# Minibinder substitutions against the Tir chaperone CesT

The target is the Tir chaperone protein (CesT) from an unclassified Variovorax.

Target sequence: MNQEHFKEICEATAFALGHEPLLDDGRYSFSIDNVEVVLAFDATHDPDSIACYIDLGVVSPDDKARVCEQLLELNLKEHSAYGGGYAFDIGMSRAIFCTHLLDADVLDGEYIADALRTHVENTEAARRMVADPLDCEASPLEEGGDLFMAAMA

Starting binder: SRTKAEIILRLARRVFLLTRAQQRFIDELGEALRGFPPEEAEEIAGAFFRMTREDPEAAFEFARAVARQ

Modelled complex:
């Protein structure tokens, strides 16, 4: 795959999404349900795949440690799903979901658009966590807990 | 090299939240589709992909039925 194929794929995807693509040097961005999605291609280092970045939002300095710990926990729980991972961009102080599109030059733009929509949907819980990082801190419920533990003995 | 049907099924495997049992059914579906004409295999894989996005339960019932053939 080369830069011209990448451009064609992004234009077909934009058409399937009903968007005008925002062209940038080697990158295309889309807005899906008010979520920024970026496709990028590096012909030199990764000619067989398209990088896909799903924005999760800005992380305030006060929340950084908690958010990053929760992103790492998501990576652990979902390590064999999605084909991607959660990350933190230090330069922009943003949480992102990173994945790749393989064999994208064989796929119609509608498959790629649906894949991007699905990634946006699947990352919604992570996006809510970034926007409001105060978890429900309910401990394991303790109602009847001592009686339950005694029954296990 | 992969057929378009196989590429569509790999996309589904990478994009959707799937149990290991569901991943195995996709592999079984991929194997079953090797017995189909290429254009029909692509249509079945495409239908499966779109169904999984909209209604995962129905999609995997469909996949099971195809894999039993």
């Amino acid at each position: 795959m080369n830069q011209e194929h990448f451009k064609e794929i992004c234009e077909a995807t934009a058409f399937a999404l009903g968007h005008e693509p925002l062209l940038d040097d080697g990158r295309y961005s889309f807005s899906i349900d008010n979520v920024e999605v970026v496709l990028a291609f590096d012909a030199t280092h990764d000619p067989d795949s398209i990088a896909c970045y799903i924005d999760l939002g800005v992380v305030s300095p006060d929340d950084k440690a908690r958010v990053c710990e929760q992103l790492l926990e998501l990576n652990l729980k979902e390590h064999s799903a999605y084909g991607g991972g959660y990350a933190f961009d230090i330069g922009m102080s943003r949480a992102i979901f990173c994945t790749h599109l393989l064999d994208a030059d064989v796929l119609d733009g509608e498959y790629i658009a649906d894949a991007l929509r699905t990634h946006v949907e699947n990352t919604e819980a992570a996006r809510r966590m970034v926007a409001d990082p105060l978890d429900c801190e309910a401990s394991p419920l303790e109602e009847g807990g001592d009686l339950f533990m005694a029954a296990m003995a | 090299s992969r057929t378009k049907a196989e590429i569509i099924l790999r996309l589904a495997r990478r994009v959707f939240l799937l149990t290991r049992a569901q991943q195995r059914f996709i592999d079984e579906l991929g194997e079953a589709l090797r017995g189909f004409p290429p254009e029909e295999a692509e249509e079945i894989a495409g239908a499966f992909f779109r169904m999984t996005r909209e209604d995962p339960e129905a999609a995997f019932e469909f996949a099971r039925a195809v894999a039993r053939q």

All structures and outcomes here are computed predictions, and none has been tested by experiment.

## The first helix and its surroundings

Step 1 puts glutamine in place of binder Val15, histidine in place of Glu42 and methionine in place of Arg53. Val15 rests on target Ala115 and Thr118, Glu42 grazes Tyr111, and Arg53 contacts Asp114, Arg117, Thr118 and Glu121. The swap is predicted to leave a far weaker binder, which cannot be placed reliably on the target. Burying a polar amide or losing the arginine's charge could each contribute.

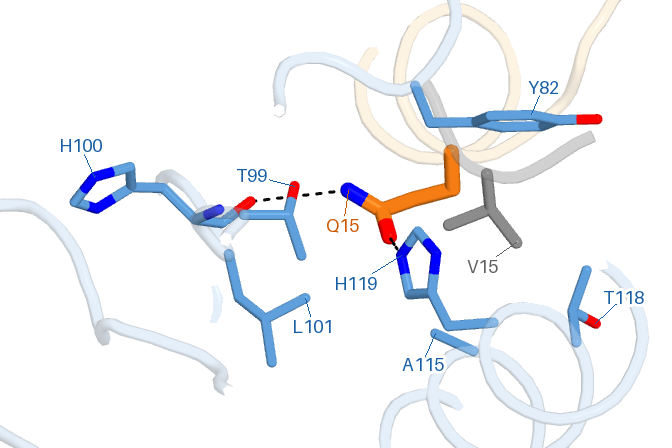
Glutamine in place of Val15 near target Ala115, Thr118 and His119, with the old side chain gray, the new one orange and target residues blue. Throughout, dashed lines are the polar contacts of just the one model drawn; the text goes by what most predictions agree on, which may be fewer bonds.

Step 2 tries alanine in place of Ile7, a first-helix residue lying against target Asp103, Val106 and Leu107. The outcome is a predicted gain in binding, and this design becomes the running best. Alanine touches the same residues, so the contacts do not explain the gain, though its preference for helices may help.

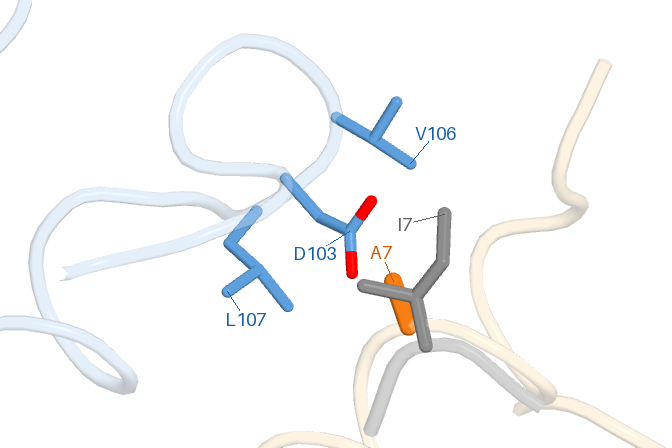
Alanine in place of Ile7, with target Asp103, Val106 and Leu107.

Step 3 combines lysine in place of Arg2, tryptophan in place of Lys4 and glutamine in place of Leu17. Arg2 pairs with target Asp103, Lys4 with Asp108 while touching Val106, and Leu17 leans on Tyr82 and Asn122. In the model, this set falls far below the running best. Lys2 keeps its salt bridge, Trp4 contacts Val106 and Leu107, and Gln17 hydrogen-bonds to Tyr82 but leaves Asn122. The lost pairing with Asp108 is one possible cause.

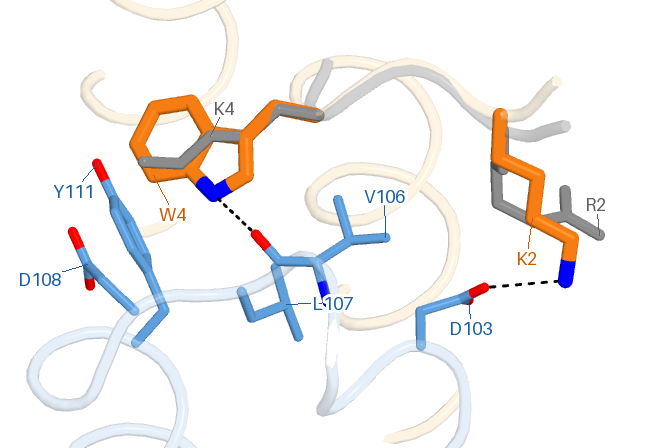
Tryptophan in place of Lys4 and lysine in place of Arg2, with target Asp103, Val106, Leu107 and Asp108.

Step 4 introduces tyrosine in place of Ile8, serine in place of Phe16 and histidine in place of Arg53. Ile8 sits against target Tyr111 and Phe16 against Thr118, while Arg53 bonds to Asp114, Thr118 and Glu121. These substitutions are expected to make a much weaker binder. The binder shifts: Tyr8 hydrogen-bonds to Asp114, the Ser16 backbone to Ala81, and His53 to Glu121 alone. The new bonds apparently cannot replace the original packing and salt bridges.

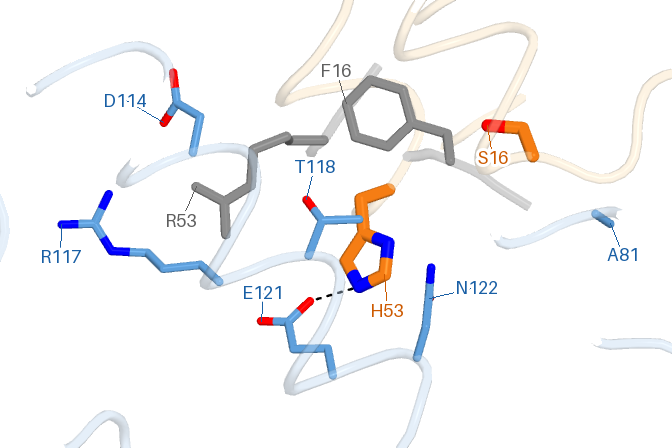
Histidine in place of Arg53 and serine in place of Phe16, with target Ala81, Asp114, Thr118 and Glu121.

Step 5 has tyrosine in place of Arg10, alanine in place of Phe16 and glutamine in place of Leu17. Arg10 touches target Leu102 and pairs with Asp103, and the two loop residues cover Thr118, Tyr82 and Asn122. The result is a large predicted loss of binding, with no dependable model of the complex. Removing a charge pair and hydrophobic cover together may be too much.

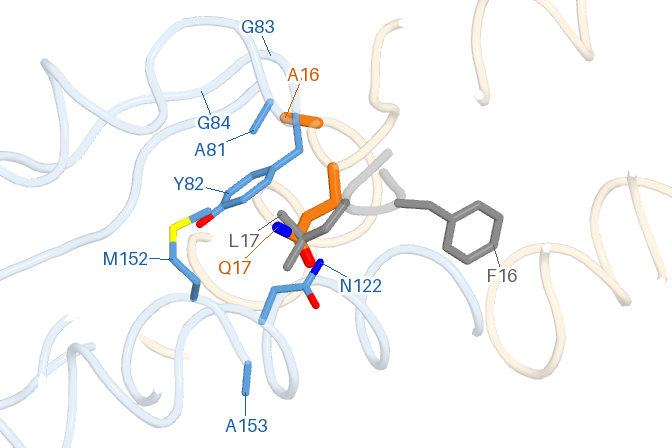
Alanine in place of Phe16 and glutamine in place of Leu17, laid onto the earlier design's pose near target Ala81, Tyr82 and Asn122.

Step 6 sets arginine in place of Lys4, glutamate in place of Arg14 and proline in place of Arg50. Lys4 contacts target Val106 and Asp108, Arg14 hydrogen-bonds to the backbone of Gly83 and His100, and Arg50 brushes Tyr111. The variant is predicted to underperform the running best badly. Arg4 still pairs with Asp108, but Glu14 only skims the surface, and binder Arg53 lets go of Thr118 and Glu121. Glutamate cannot donate hydrogen bonds to backbone carbonyls, and proline may distort the third helix, so either could be responsible.

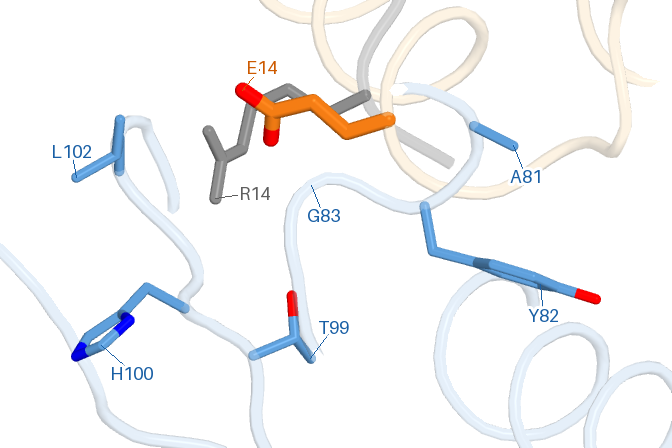
Glutamate in place of Arg14, with target Gly83, His100 and Leu102.

Step 7 tests phenylalanine in place of Leu11, which nestles among target Leu107, Tyr111 and Ala115. This alone leaves a far weaker predicted binder. The ring also reaches Leu101 and Ile112, but binder Ala7 loses Leu107, Arg10 loses Leu102, and Arg14 loses its bond to His100. The larger side chain probably props the helix away from the target.

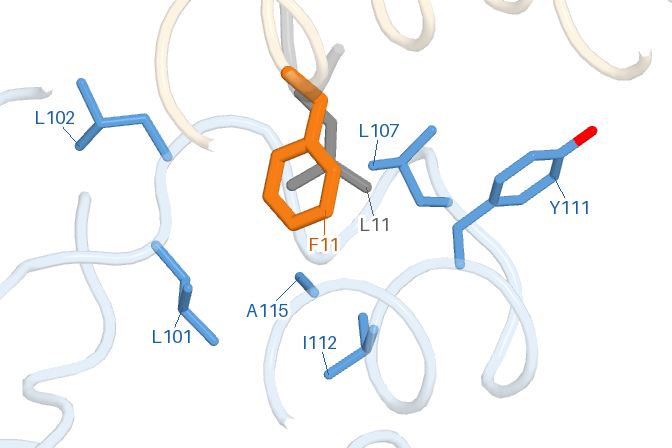
Phenylalanine in place of Leu11, with target Leu101, Leu107, Tyr111, Ile112 and Ala115.

## The surface around target Thr118 and Tyr82

Step 8 puts tyrosine in place of Arg53, the third-helix residue that bonds to target Asp114, Thr118 and Glu121. The computed outcome is a loss of binding. Tyr53 merely rests on Thr118, which suggests that a neutral ring cannot stand in for a positive charge between these acidic residues.

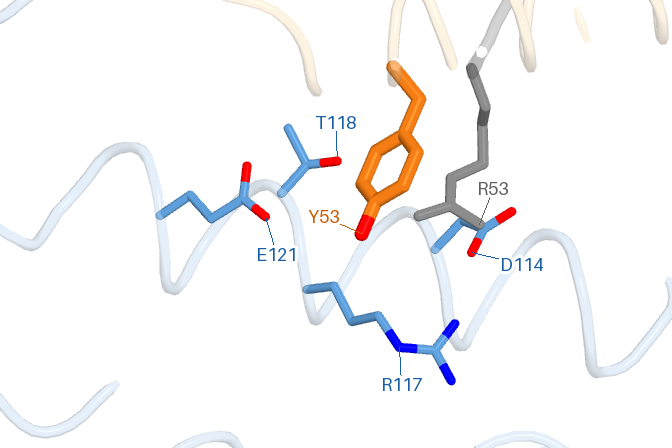
Tyrosine in place of Arg53, with target Asp114, Arg117, Thr118 and Glu121.

Step 9 tries asparagine in place of Leu17, the loop residue against target Tyr82 and Asn122. Its predicted binding roughly matches the running best, and it is not kept. Asn17 touches only Tyr82, so a hydrophobic side chain seems unnecessary here.

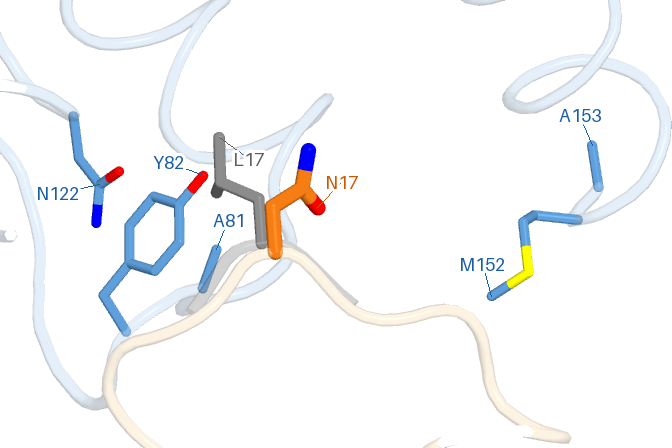
Asparagine in place of Leu17, with target Tyr82 and Asn122.

Step 10 combines proline in place of Arg2, valine in place of Ala7 and lysine in place of Leu17. Arg2 pairs with target Asp103, Ala7 touches Asp103, Val106 and Leu107, and Leu17 meets Tyr82 and Asn122. The swap is expected to leave an about equally good binder and is not adopted. Pro2 rests on Asp103, Val7 keeps alanine's partners, and Lys17 adds a salt bridge to Glu78 and a bond to the Asn122 backbone. Binder Leu11 loses Leu107, so gains and losses may cancel.

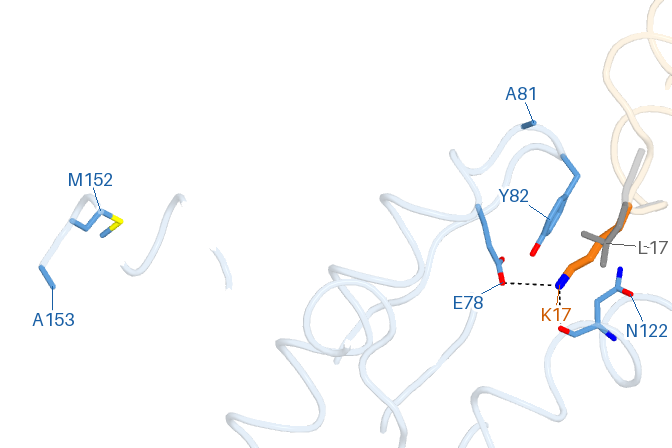
Lysine in place of Leu17, with target Glu78, Tyr82 and Asn122.

Step 11 tests only arginine in place of Leu17, again beside target Tyr82 and Asn122. The outcome is no real change in predicted binding, so the running best stands. Arg17 pairs with Glu78 and hydrogen-bonds to Tyr82 and the Asn122 backbone. Such bonds may do little more than replace bonds to water.

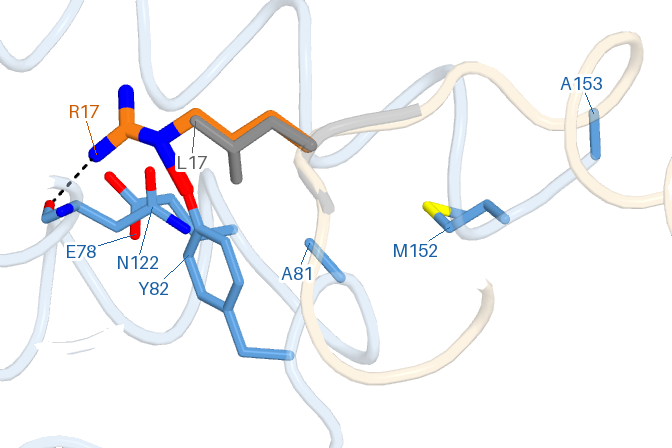
Arginine in place of Leu17, with target Glu78, Tyr82 and Asn122.

Step 12 brings together proline in place of Arg2, arginine in place of Leu17 and isoleucine in place of Ala67. Arg2 pairs with target Asp103, Leu17 lies on Tyr82 and Asn122, and Ala67, in the fourth helix, has no lasting target contact. The set is predicted to outperform the running best, and all three substitutions are carried forward. Pro2 touches Asp103, Arg17 repeats its bonds and also lies against Asn122, and Ile67 stays off the target. Since arginine alone makes no real difference, the gain presumably involves Pro2, Ile67 or the combination.

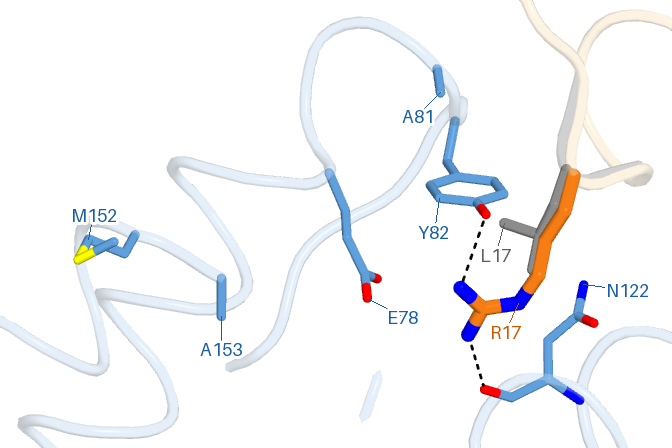
Arginine in place of Leu17, drawn with target Glu78, Ala81, Tyr82 and Asn122.

Step 13 introduces tyrosine in place of Ile8, alanine in place of Arg14 and glutamine in place of Phe16. Ile8 contacts target Tyr111, Arg14 holds the Gly83 and His100 backbone, and Phe16 covers Thr118. The modelled result is a much weaker binder with no trustworthy placement. Each position has also changed in an earlier unfavorable set, but never alone, so their shares of the loss are unknown.

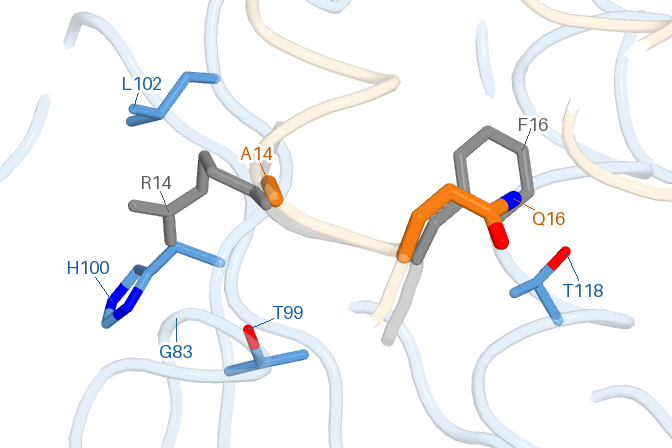
Alanine in place of Arg14 and glutamine in place of Phe16, with target Gly83, His100, Leu102 and Thr118.

## The third and fourth helices

Step 14 places glycine in place of Ala59, a fourth-helix residue without a persistent target contact. The outcome is a predicted gain in binding, giving a new running best. Gly59 also stays clear of the target, but binder Arg53 gains a hydrogen bond to the Asp114 backbone. A small adjustment between the binder's helices might be the cause, though the contacts do not establish it.

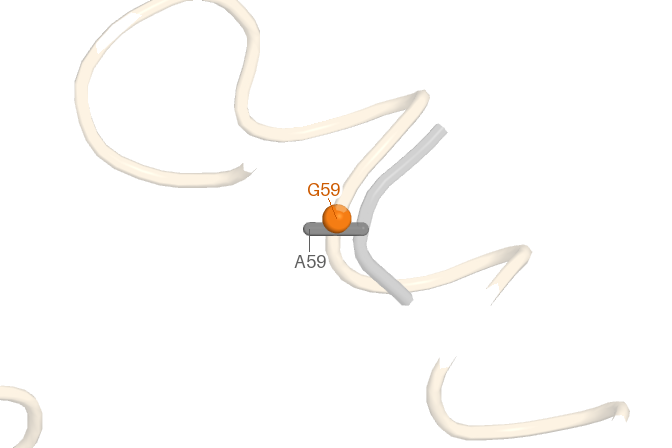
Glycine in place of Ala59, with no target residue close enough to be drawn.

Step 15 tries lysine in place of Gly46, a third-helix residue just within reach of target Tyr111. By prediction, it falls well short of the running best. Lys46 presses against Tyr111, and binder Arg53 loses its bond to the Asp114 backbone. There may be too little room here for a long, charged side chain.

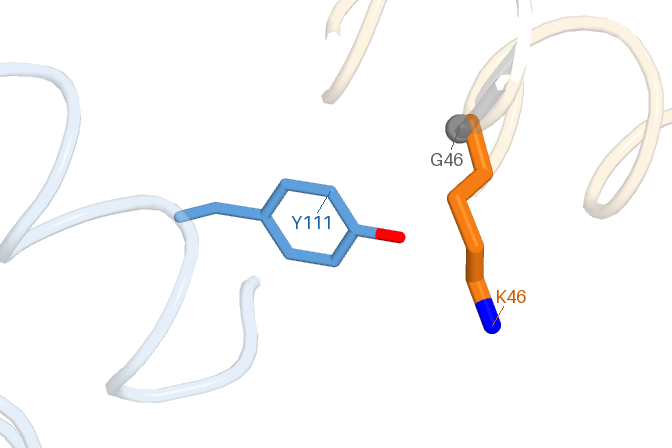
Lysine in place of Gly46, with target Tyr111.

Step 16 puts asparagine in place of Arg53, which spans target Asp114, Arg117, Thr118 and Glu121. The swap is predicted to leave a far weaker binder. Asn53 retains only the hydrogen bond to Thr118. Like tyrosine, it lacks the positive charge to pair with Glu121, and it is also much shorter than arginine.

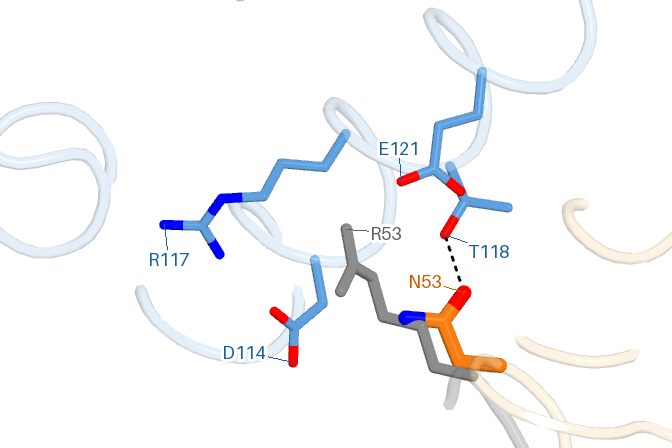
Asparagine in place of Arg53, with target Asp114, Arg117, Thr118 and Glu121.

## The interface as a whole

The best design overall comes from step 14 and carries Pro2, Ala7, Arg17, Gly59 and Ile67. It is predicted to bind far better than the starting design, with a confidently modelled interface.

Final binder: SPTKAEAILRLARRVFRLTRAQQRFIDELGEALRGFPPEEAEEIAGAFFRMTREDPEAGFEFARAVIRQ

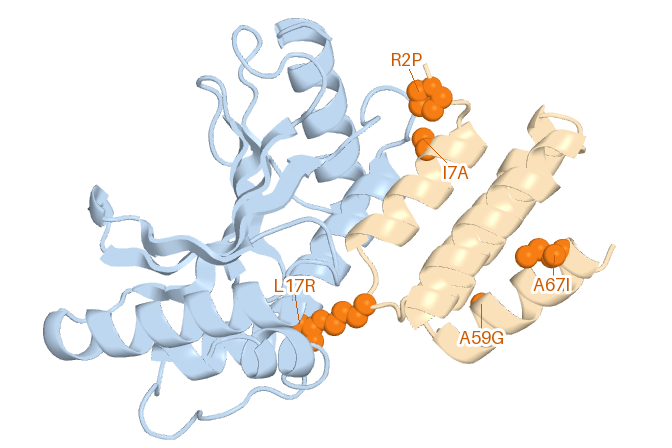
The final complex, with the target pale blue, the binder pale orange and side chains that differ from the start as orange spheres.

The predictions favor a close hydrophobic fit of the binder's first helix against target Val106, Leu107, Tyr111 and Ala115. Alanine is preferred to isoleucine at binder position 7, and leucine to phenylalanine at 11. Ile8, Val15, Phe16 and Phe49 extend this surface across target Tyr111 to Thr118, although none is tested alone.

Around that surface, the favored designs carry long, positive side chains. Binder Arg53, reaching target Asp114, Thr118 and Glu121, has the clearest support. Arg14 bonds to the target's Gly83 and His100 backbone, Arg10 pairs with Asp103 and Lys4 with Asp108, but evidence for these comes only from combined substitutions. Binder position 17 accepts leucine, asparagine or arginine about equally, and positions away from the target, such as 59, can still matter.

The predictions argue against extra bulk at binder positions 11 and 46, neutral replacements for Arg53, and added contacts that cost the neighboring residues their fit.